A threonine near the start of a helix sits where two loops of a nanobody meet their target, a bacterial PTS EIIB type-2 domain-containing protein. All structures here are computer models, and every effect on binding is predicted from them rather than measured.

The target: MAKKRVLFVCATGIATSTVVEEKVCEYLREEGIDFDADQRNLGSVPSIADDFDLIVATTQIPFEVKEPVVSGLPFLTGFGAEEALQKIKTVLAD

The starting nanobody: DVQLVESGGGLVQPGGSLRLSCAASGFTFSTFHVGWFRQAPGKEREFIGAINPGGGLRYYEVSEKGRFTISRDNSKNTLYLQMNSLRPEDTAVYYCAALRLEGGKQLPEYWGQGTLVTVSS

Predicted complex (target, then binder):
Amino acid sequence: MAKKRVLFVCATGIATSTVVEEKVCEYLREEGIDFDADQRNLGSVPSIADDFDLIVATTQIPFEVKEPVVSGLPFLTGFGAEEALQKIKTVLAD
Amino acid sequence: DVQLVESGGGLVQPGGSLRLSCAASGFTFSTFHVGWFRQAPGKEREFIGAINPGGGLRYYEVSEKGRFTISRDNSKNTLYLQMNSLRPEDTAVYYCAALRLEGGKQLPEYWGQGTLVTVSS
């Protein structure tokens, strides 16, 4: 089974933060989804985005990407987190 | 005793590659986030990236267009940094660190002594 690849995108200078990544990755493990993940700042995205199946972003992406993008902000705020996780699961099941 | 020992540094020509290793002992390596920092002459220490205990989630701060790859082998208590397409600007002392999570951040708890990477003709 092909392993899914998730790209977490953050603003520059906060790459040591783990909050969104840990919540999403815990959920994906609980759902039995085989995945691998990187967190990168926004400036890195154009050169690497094509290597991923899904982008989860906590900052605006001001350019077009081919990959599905789901907002990570619900995991910081607590509002809409379950809906965001369902979106993520749906994208990765395809 | 906690130890983190970097190796693999040296002189390399621009465009070359190096693989750095960090051998860990004296703590339960497999339960820590671990990562790489570097310090160029006259500059502050800079976070390169980190990898979670299980190895499935990598964090990268330095904008290097995917030239650097972090990995770990928990069976060998070793952290790696693969550096490709090296440039003179990558010249620095490279440090590994064991990181604790505090308030949703990865904070250095233990440091290695560093290994020097020089990229020059």

Numbering runs sequentially along each chain, not by an antibody scheme. The threonine is target T18, flanked by a loop (T12 to S17) and near a strand (F35 to N41). The binder's CDR2 pairs with that strand, while its CDR3 reaches the loop and helix. Every edit is to the binder.

## Trial 1: position 59

Would Y59→L tighten or loosen the grip on the target? Loosen it greatly, the prediction says. In CDR2, Y59 lies against target T18, E21 and Q39, spanning helix and strand. Leucine may be too short to replace the ring, though the variant has no reliable modelled placement to confirm this.

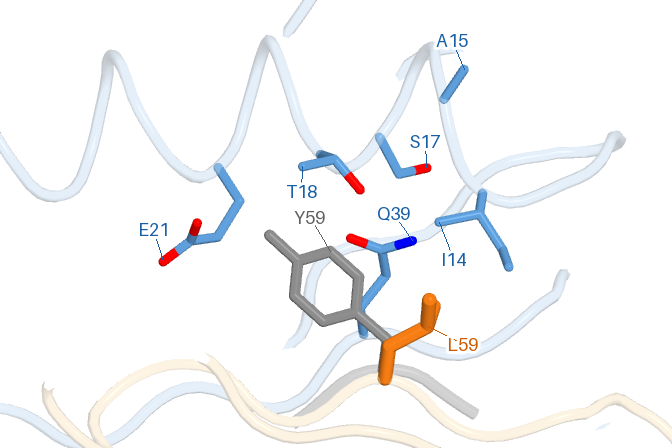
Y59→L near target T18, E21 and Q39, with the old side chain gray, the new one orange and target residues blue. Each close-up shows one of several predicted models, with close polar atoms joined by dashes; only those that persist from model to model count as bonds in the text.

## Trial 2: position 101

Does L101→Y make the association less stable? Yes, it is predicted to be far less stable. L101, in CDR3, only grazes target T18 and E22, yet with tyrosine no convincing complex forms. There may be too little room for a ring.

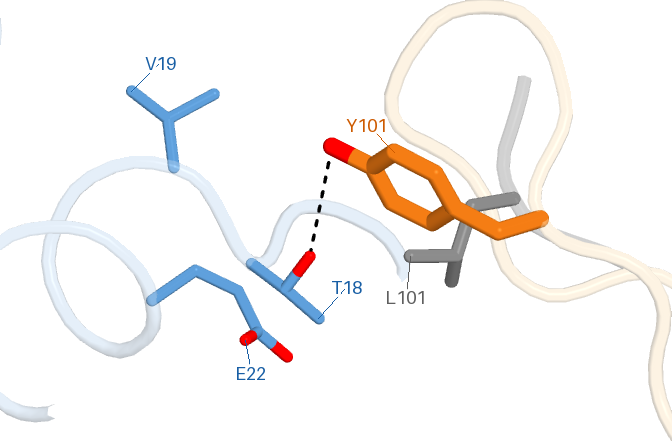
L101→Y beside target T18, V19 and E22.

## Trial 3: position 58

Is R58→H a help, a hindrance or neither? A large hindrance to predicted binding. Despite the nearby positive charge of target R5, R58 forms salt bridges with target D36 and D38. Histidine, shorter and mostly neutral, probably cannot sustain them, although its placement is uncertain.

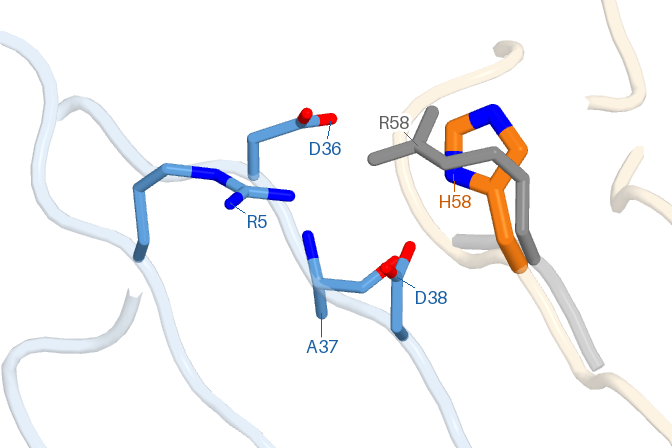
R58→H, laid onto the earlier pose, near target R5, D36 and D38.

## Trial 4: position 57

Could L57→M give the binder a tighter hold? Yes, the modelled hold is tighter, and this becomes the running best. Methionine keeps leucine's contacts with target F8, E21 and A37 and also reaches D38 and Q39. Its flexible, unbranched chain seems to fit better between helix and strand, even though binder R58 stops resting against target D38.

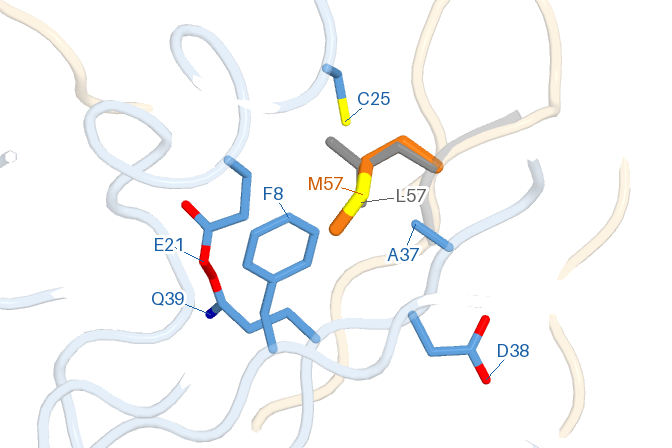
L57→M among target F8, E21, A37, D38 and Q39.

## Trial 5: position 101

True or false: with M57 in place, L101→Y binds less tightly than the running best. True, far less tightly by prediction. Leucine skims target T18, and tyrosine skims T18 and V19. These faint contacts do not explain so large a loss.

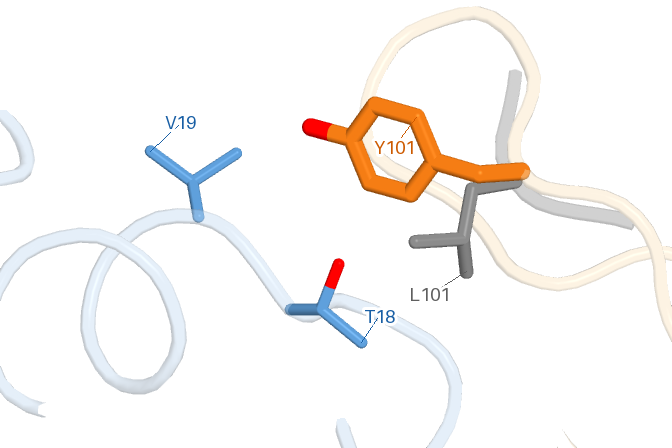
L101→Y next to target T18 and V19.

## Trial 6: positions 55, 59 and 105

Does G55→Q + Y59→K + K105→Q make a weaker binder? Yes, it is expected to be much weaker, and its position on the target is unresolved. Beforehand, G55 only brushes target D36, and K105 brushes target T16 to T18. Losing the well-seated Y59 ring is the likeliest cause, but the edits cannot be separated.

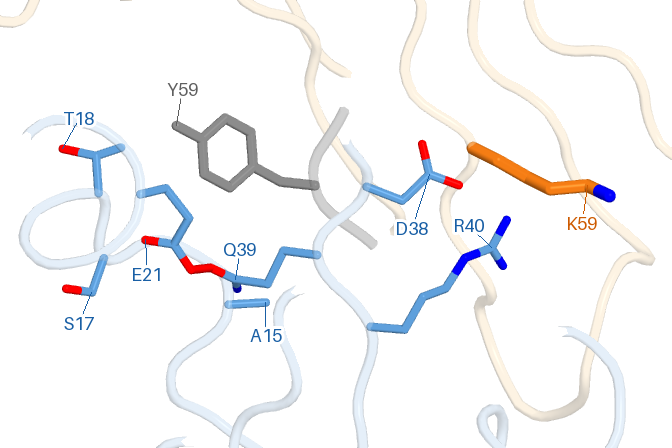
Y59→K, laid onto the earlier pose, near target T18, E21 and Q39.

## Trial 7: position 104

Would G104→E tighten or loosen the grip? Loosen it sharply in the model, leaving no dependable binding arrangement. The backbone of G104 hydrogen-bonds to target T18. Such a close approach may be possible because glycine has no side chain.

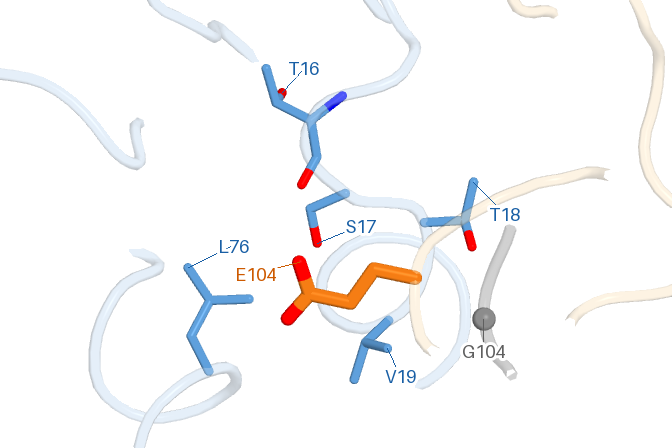
G104→E beside target T16, S17, T18 and V19.

## Trial 8: positions 33, 56 and 105

Does H33→Y + G56→D + K105→R make the association less stable? No, it is computed to be more stable, and all three edits pass into the running best.

In CDR1, H33 has no lasting contact, whereas Y33 leans on target T18 and hydrogen-bonds to E22. D56 keeps glycine's backbone bond to target A37, rests against F35 and pairs its negative charge with R29. R105 turns a light touch into a hydrogen bond with target T16, and binder M57 now reaches target C25. Any of these could contribute, so no single edit earns the credit.

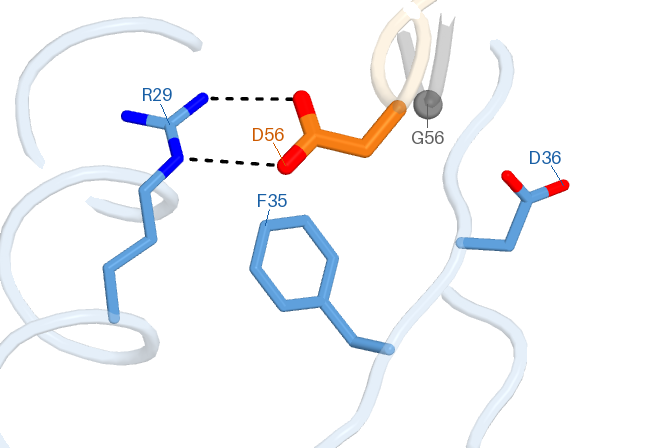
G56→D with target R29, F35 and D36.

## Trial 9: position 105

What is your verdict on R105→L: help, hindrance or neither? A predicted hindrance, so arginine stays. Leucine trades the hydrogen bond to target T16 for packing against S17. Although binder Q106 gains a bond to the backbone of target A15, this polar spot appears to suit a polar side chain better.

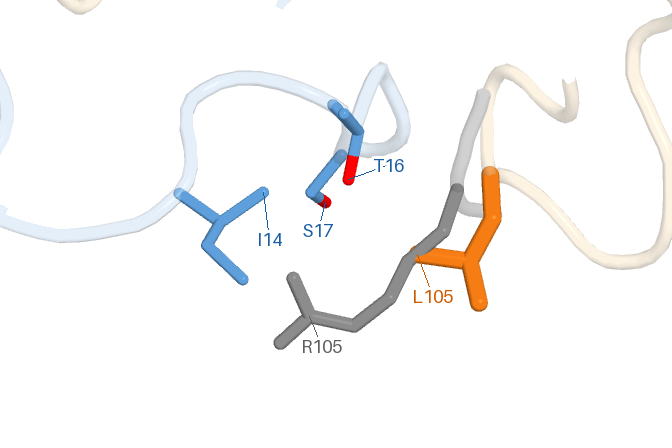
R105→L near target I14, T16 and S17.

## Trial 10: positions 56, 59 and 105

Could D56→E + Y59→W + R105→W give a tighter hold? No, the expected hold is far looser, with no trustworthy structure. The edits enlarge the residues that meet target R29, the helix–strand junction and T16, respectively. Crowding is plausible, but the blame cannot be assigned.

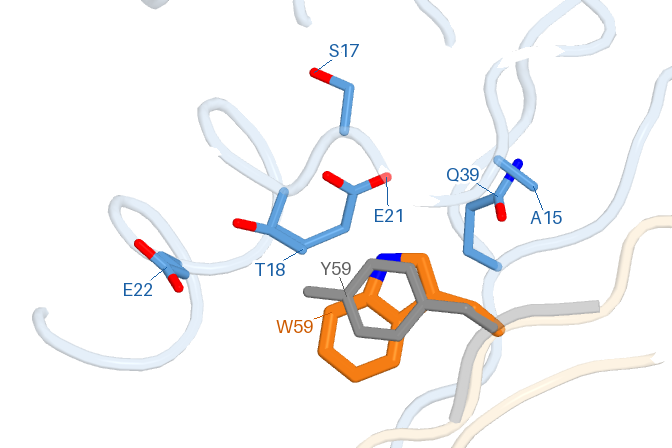
Y59→W among target T18, E21, E22 and Q39.

## Trial 11: position 101

True or false: the L101→I variant binds less tightly than the running best. False; it is predicted to bind more tightly, and I101 is carried forward. Isoleucine grazes target E22 as well as T18. Elsewhere, binder Y60 gains a hydrogen bond with target Q39, and binder Q106 gains one with target A15. Branching nearer the backbone may steady CDR3, since the direct contacts explain little.

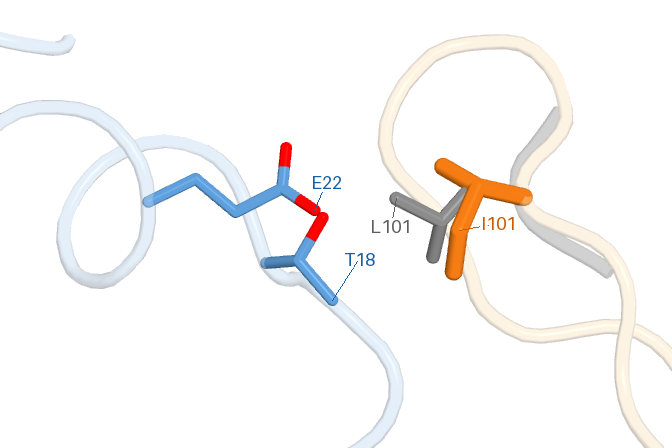
L101→I beside target T18 and E22.

## Trial 12: position 106

Does Q106→T make a weaker binder? Yes, much weaker as modelled. Q106 hydrogen-bonds to the backbone of target A15 and T16 and lies against T16 and T18. Threonine keeps only the A15 bond, probably for lack of reach, and binder Y33 and F47 also lose some packing.

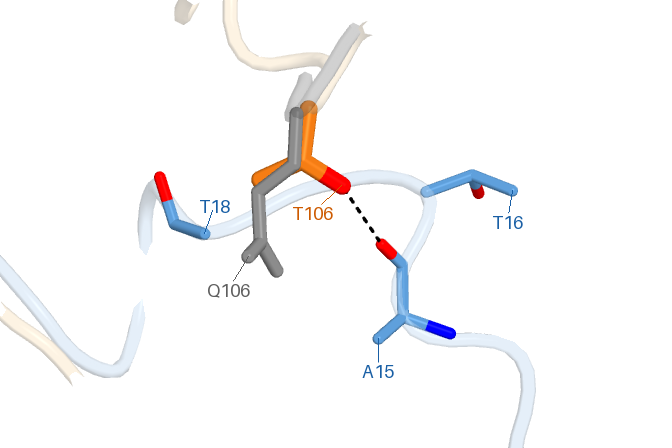
Q106→T with target A15, T16 and T18.

## Trial 13: position 105

Would R105→Q tighten or loosen the grip? Likely neither, by prediction, so R105 remains. In the running best, arginine now only skims target T16 and S17. Glutamine hydrogen-bonds to the first and nestles against the second, a reminder that added contacts need not bring a gain.

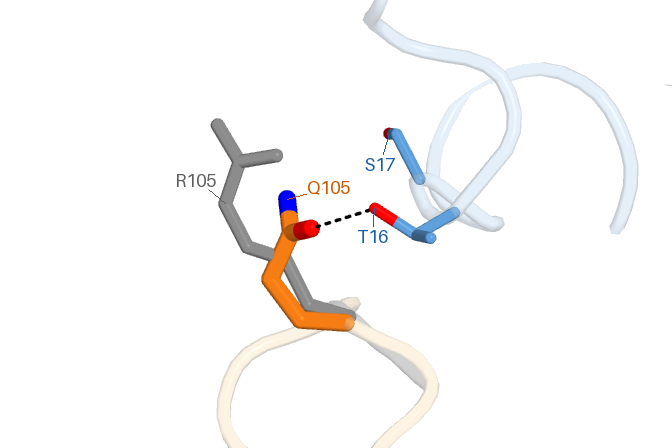
R105→Q next to target T16 and S17.

## Trial 14: positions 57, 59 and 106

Does M57→H + Y59→S + Q106→K make the association less stable? Yes, computed stability falls steeply, and no clear binding position emerges. M57 and Y59 pack between the target's helix and strand, while Q106 holds its loop. Each replacement could disturb that fit, and their effects are entangled here.

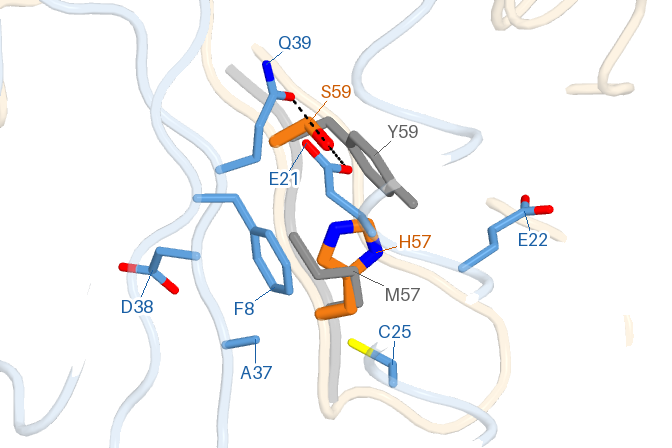
M57→H + Y59→S near target F8, E21, C25 and Q39.

## Trial 15: positions 58, 59 and 105

Is R58→K + Y59→M + R105→N a help, a hindrance or neither? A severe hindrance in the prediction, which cannot place the variant with confidence. Lysine keeps the charge facing target D36 and D38 but lacks arginine's broad bonding tip, and methionine lacks the ring that meets target T18. Either may matter more than the lightly engaged position 105, though none is isolated.

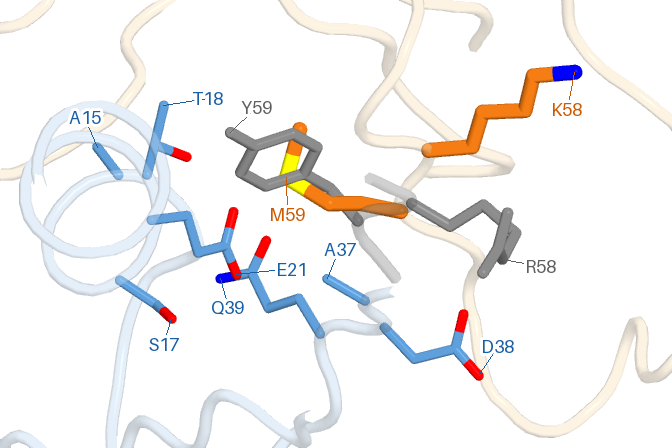
R58→K + Y59→M near target T18, E21, D38 and Q39.

## Trial 16: position 104

Could G104→P give a tighter hold? No, the modelled hold is much looser. Some hydrogen bonding to target T18 survives, but the backbone-to-backbone link goes, and binder Y33 and F47 lose packing. Together with the glutamate result, this suggests that the loop needs glycine's small size or flexibility.

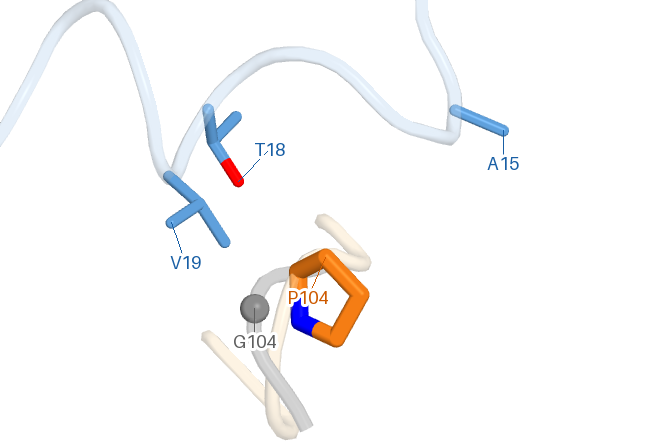
G104→P beside target A15, T18 and V19.

## Trial 17: position 105

True or false: R105→K binds less tightly than the running best. False; predicted binding is roughly equal, and arginine is kept. Both long, positive side chains just brush target T16 and S17, with lysine also grazing T18.

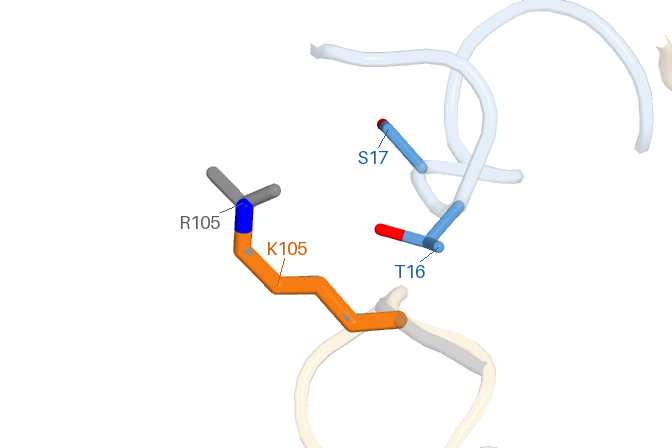
R105→K with target T16 and S17.

## Trial 18: position 101

Does I101→W make a weaker binder? Yes, it is predicted to be far weaker. Tryptophan brushes target I14 and T18 instead of T18 and E22. Binder F47 and Y59 now meet target I14, while binder Y33 loses its contacts with target T18 and E22. The bulky ring seems to shift the interface.

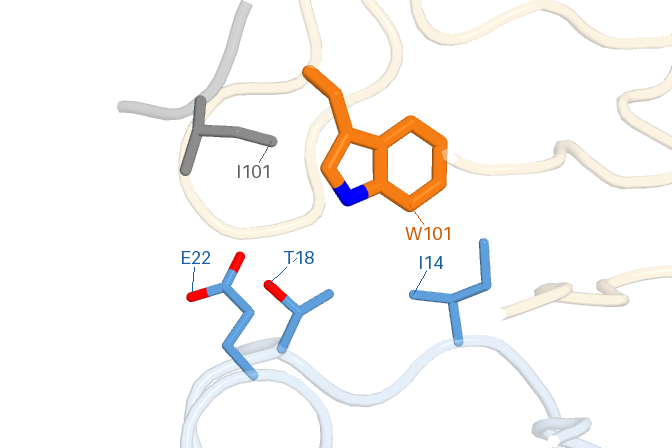
I101→W near target I14, T18 and E22.

## Trial 19: position 106

Would Q106→P tighten or loosen the grip? Loosen it greatly, as computed. Proline keeps none of glutamine's contacts with target A15, T16 and T18, plausibly because it cannot donate hydrogen bonds. Binder Y33, F47 and M57 lose some packing too.

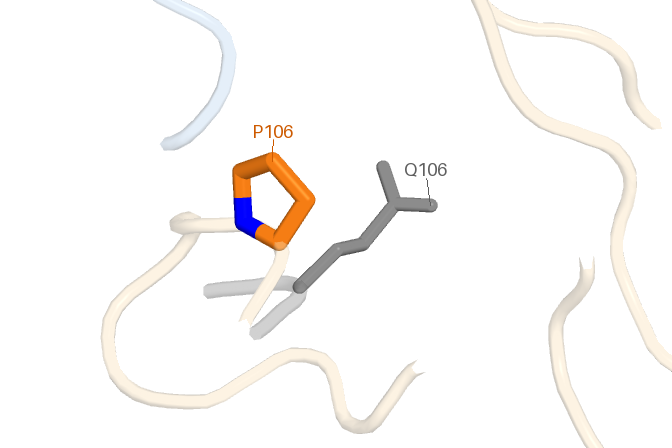
Q106→P, with the old binder laid onto the new pose and no target residue close enough to draw.

## What the target wants

The overall best comes from trial 11. It carries H33→Y + G56→D + L57→M + L101→I + K105→R, has a confidently modelled interface and is predicted to bind far better than the start.

Its sequence: DVQLVESGGGLVQPGGSLRLSCAASGFTFSTFYVGWFRQAPGKEREFIGAINPGGDMRYYEVSEKGRFTISRDNSKNTLYLQMNSLRPEDTAVYYCAALRIEGGRQLPEYWGQGTLVTVSS

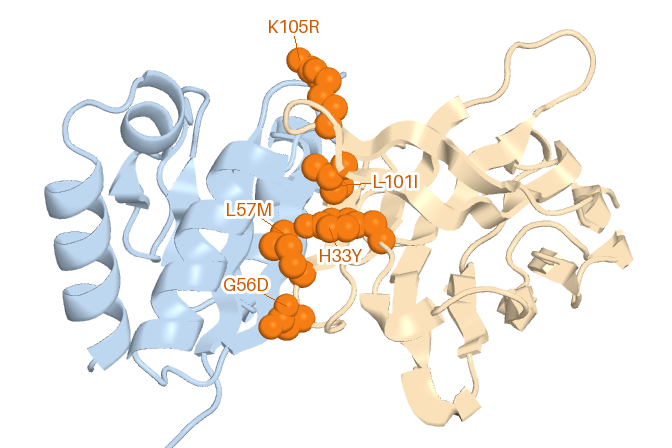
The whole final complex, with the target pale blue, the binder pale orange and side chains that differ from the start as orange spheres.

Along the target's strand, the predictions favor backbone pairing supported by the binder's flexible M57, its R58 facing the acidic residues, and its Y59 spanning to the helix. Binder D56 and Y33 suit target R29 and E22, though their benefit is seen only in combination with R105.

At the target's loop and T18, the predictions favor glycine at binder position 104 and a long, hydrogen-bonding glutamine at 106, alongside the untested framework contacts of F47 and E61. Position 101 does best with isoleucine, while 105 accepts arginine, lysine or glutamine. They argue against aromatic bulk at 101, leucine at 105, and giving up R58, Y59, G104 or Q106.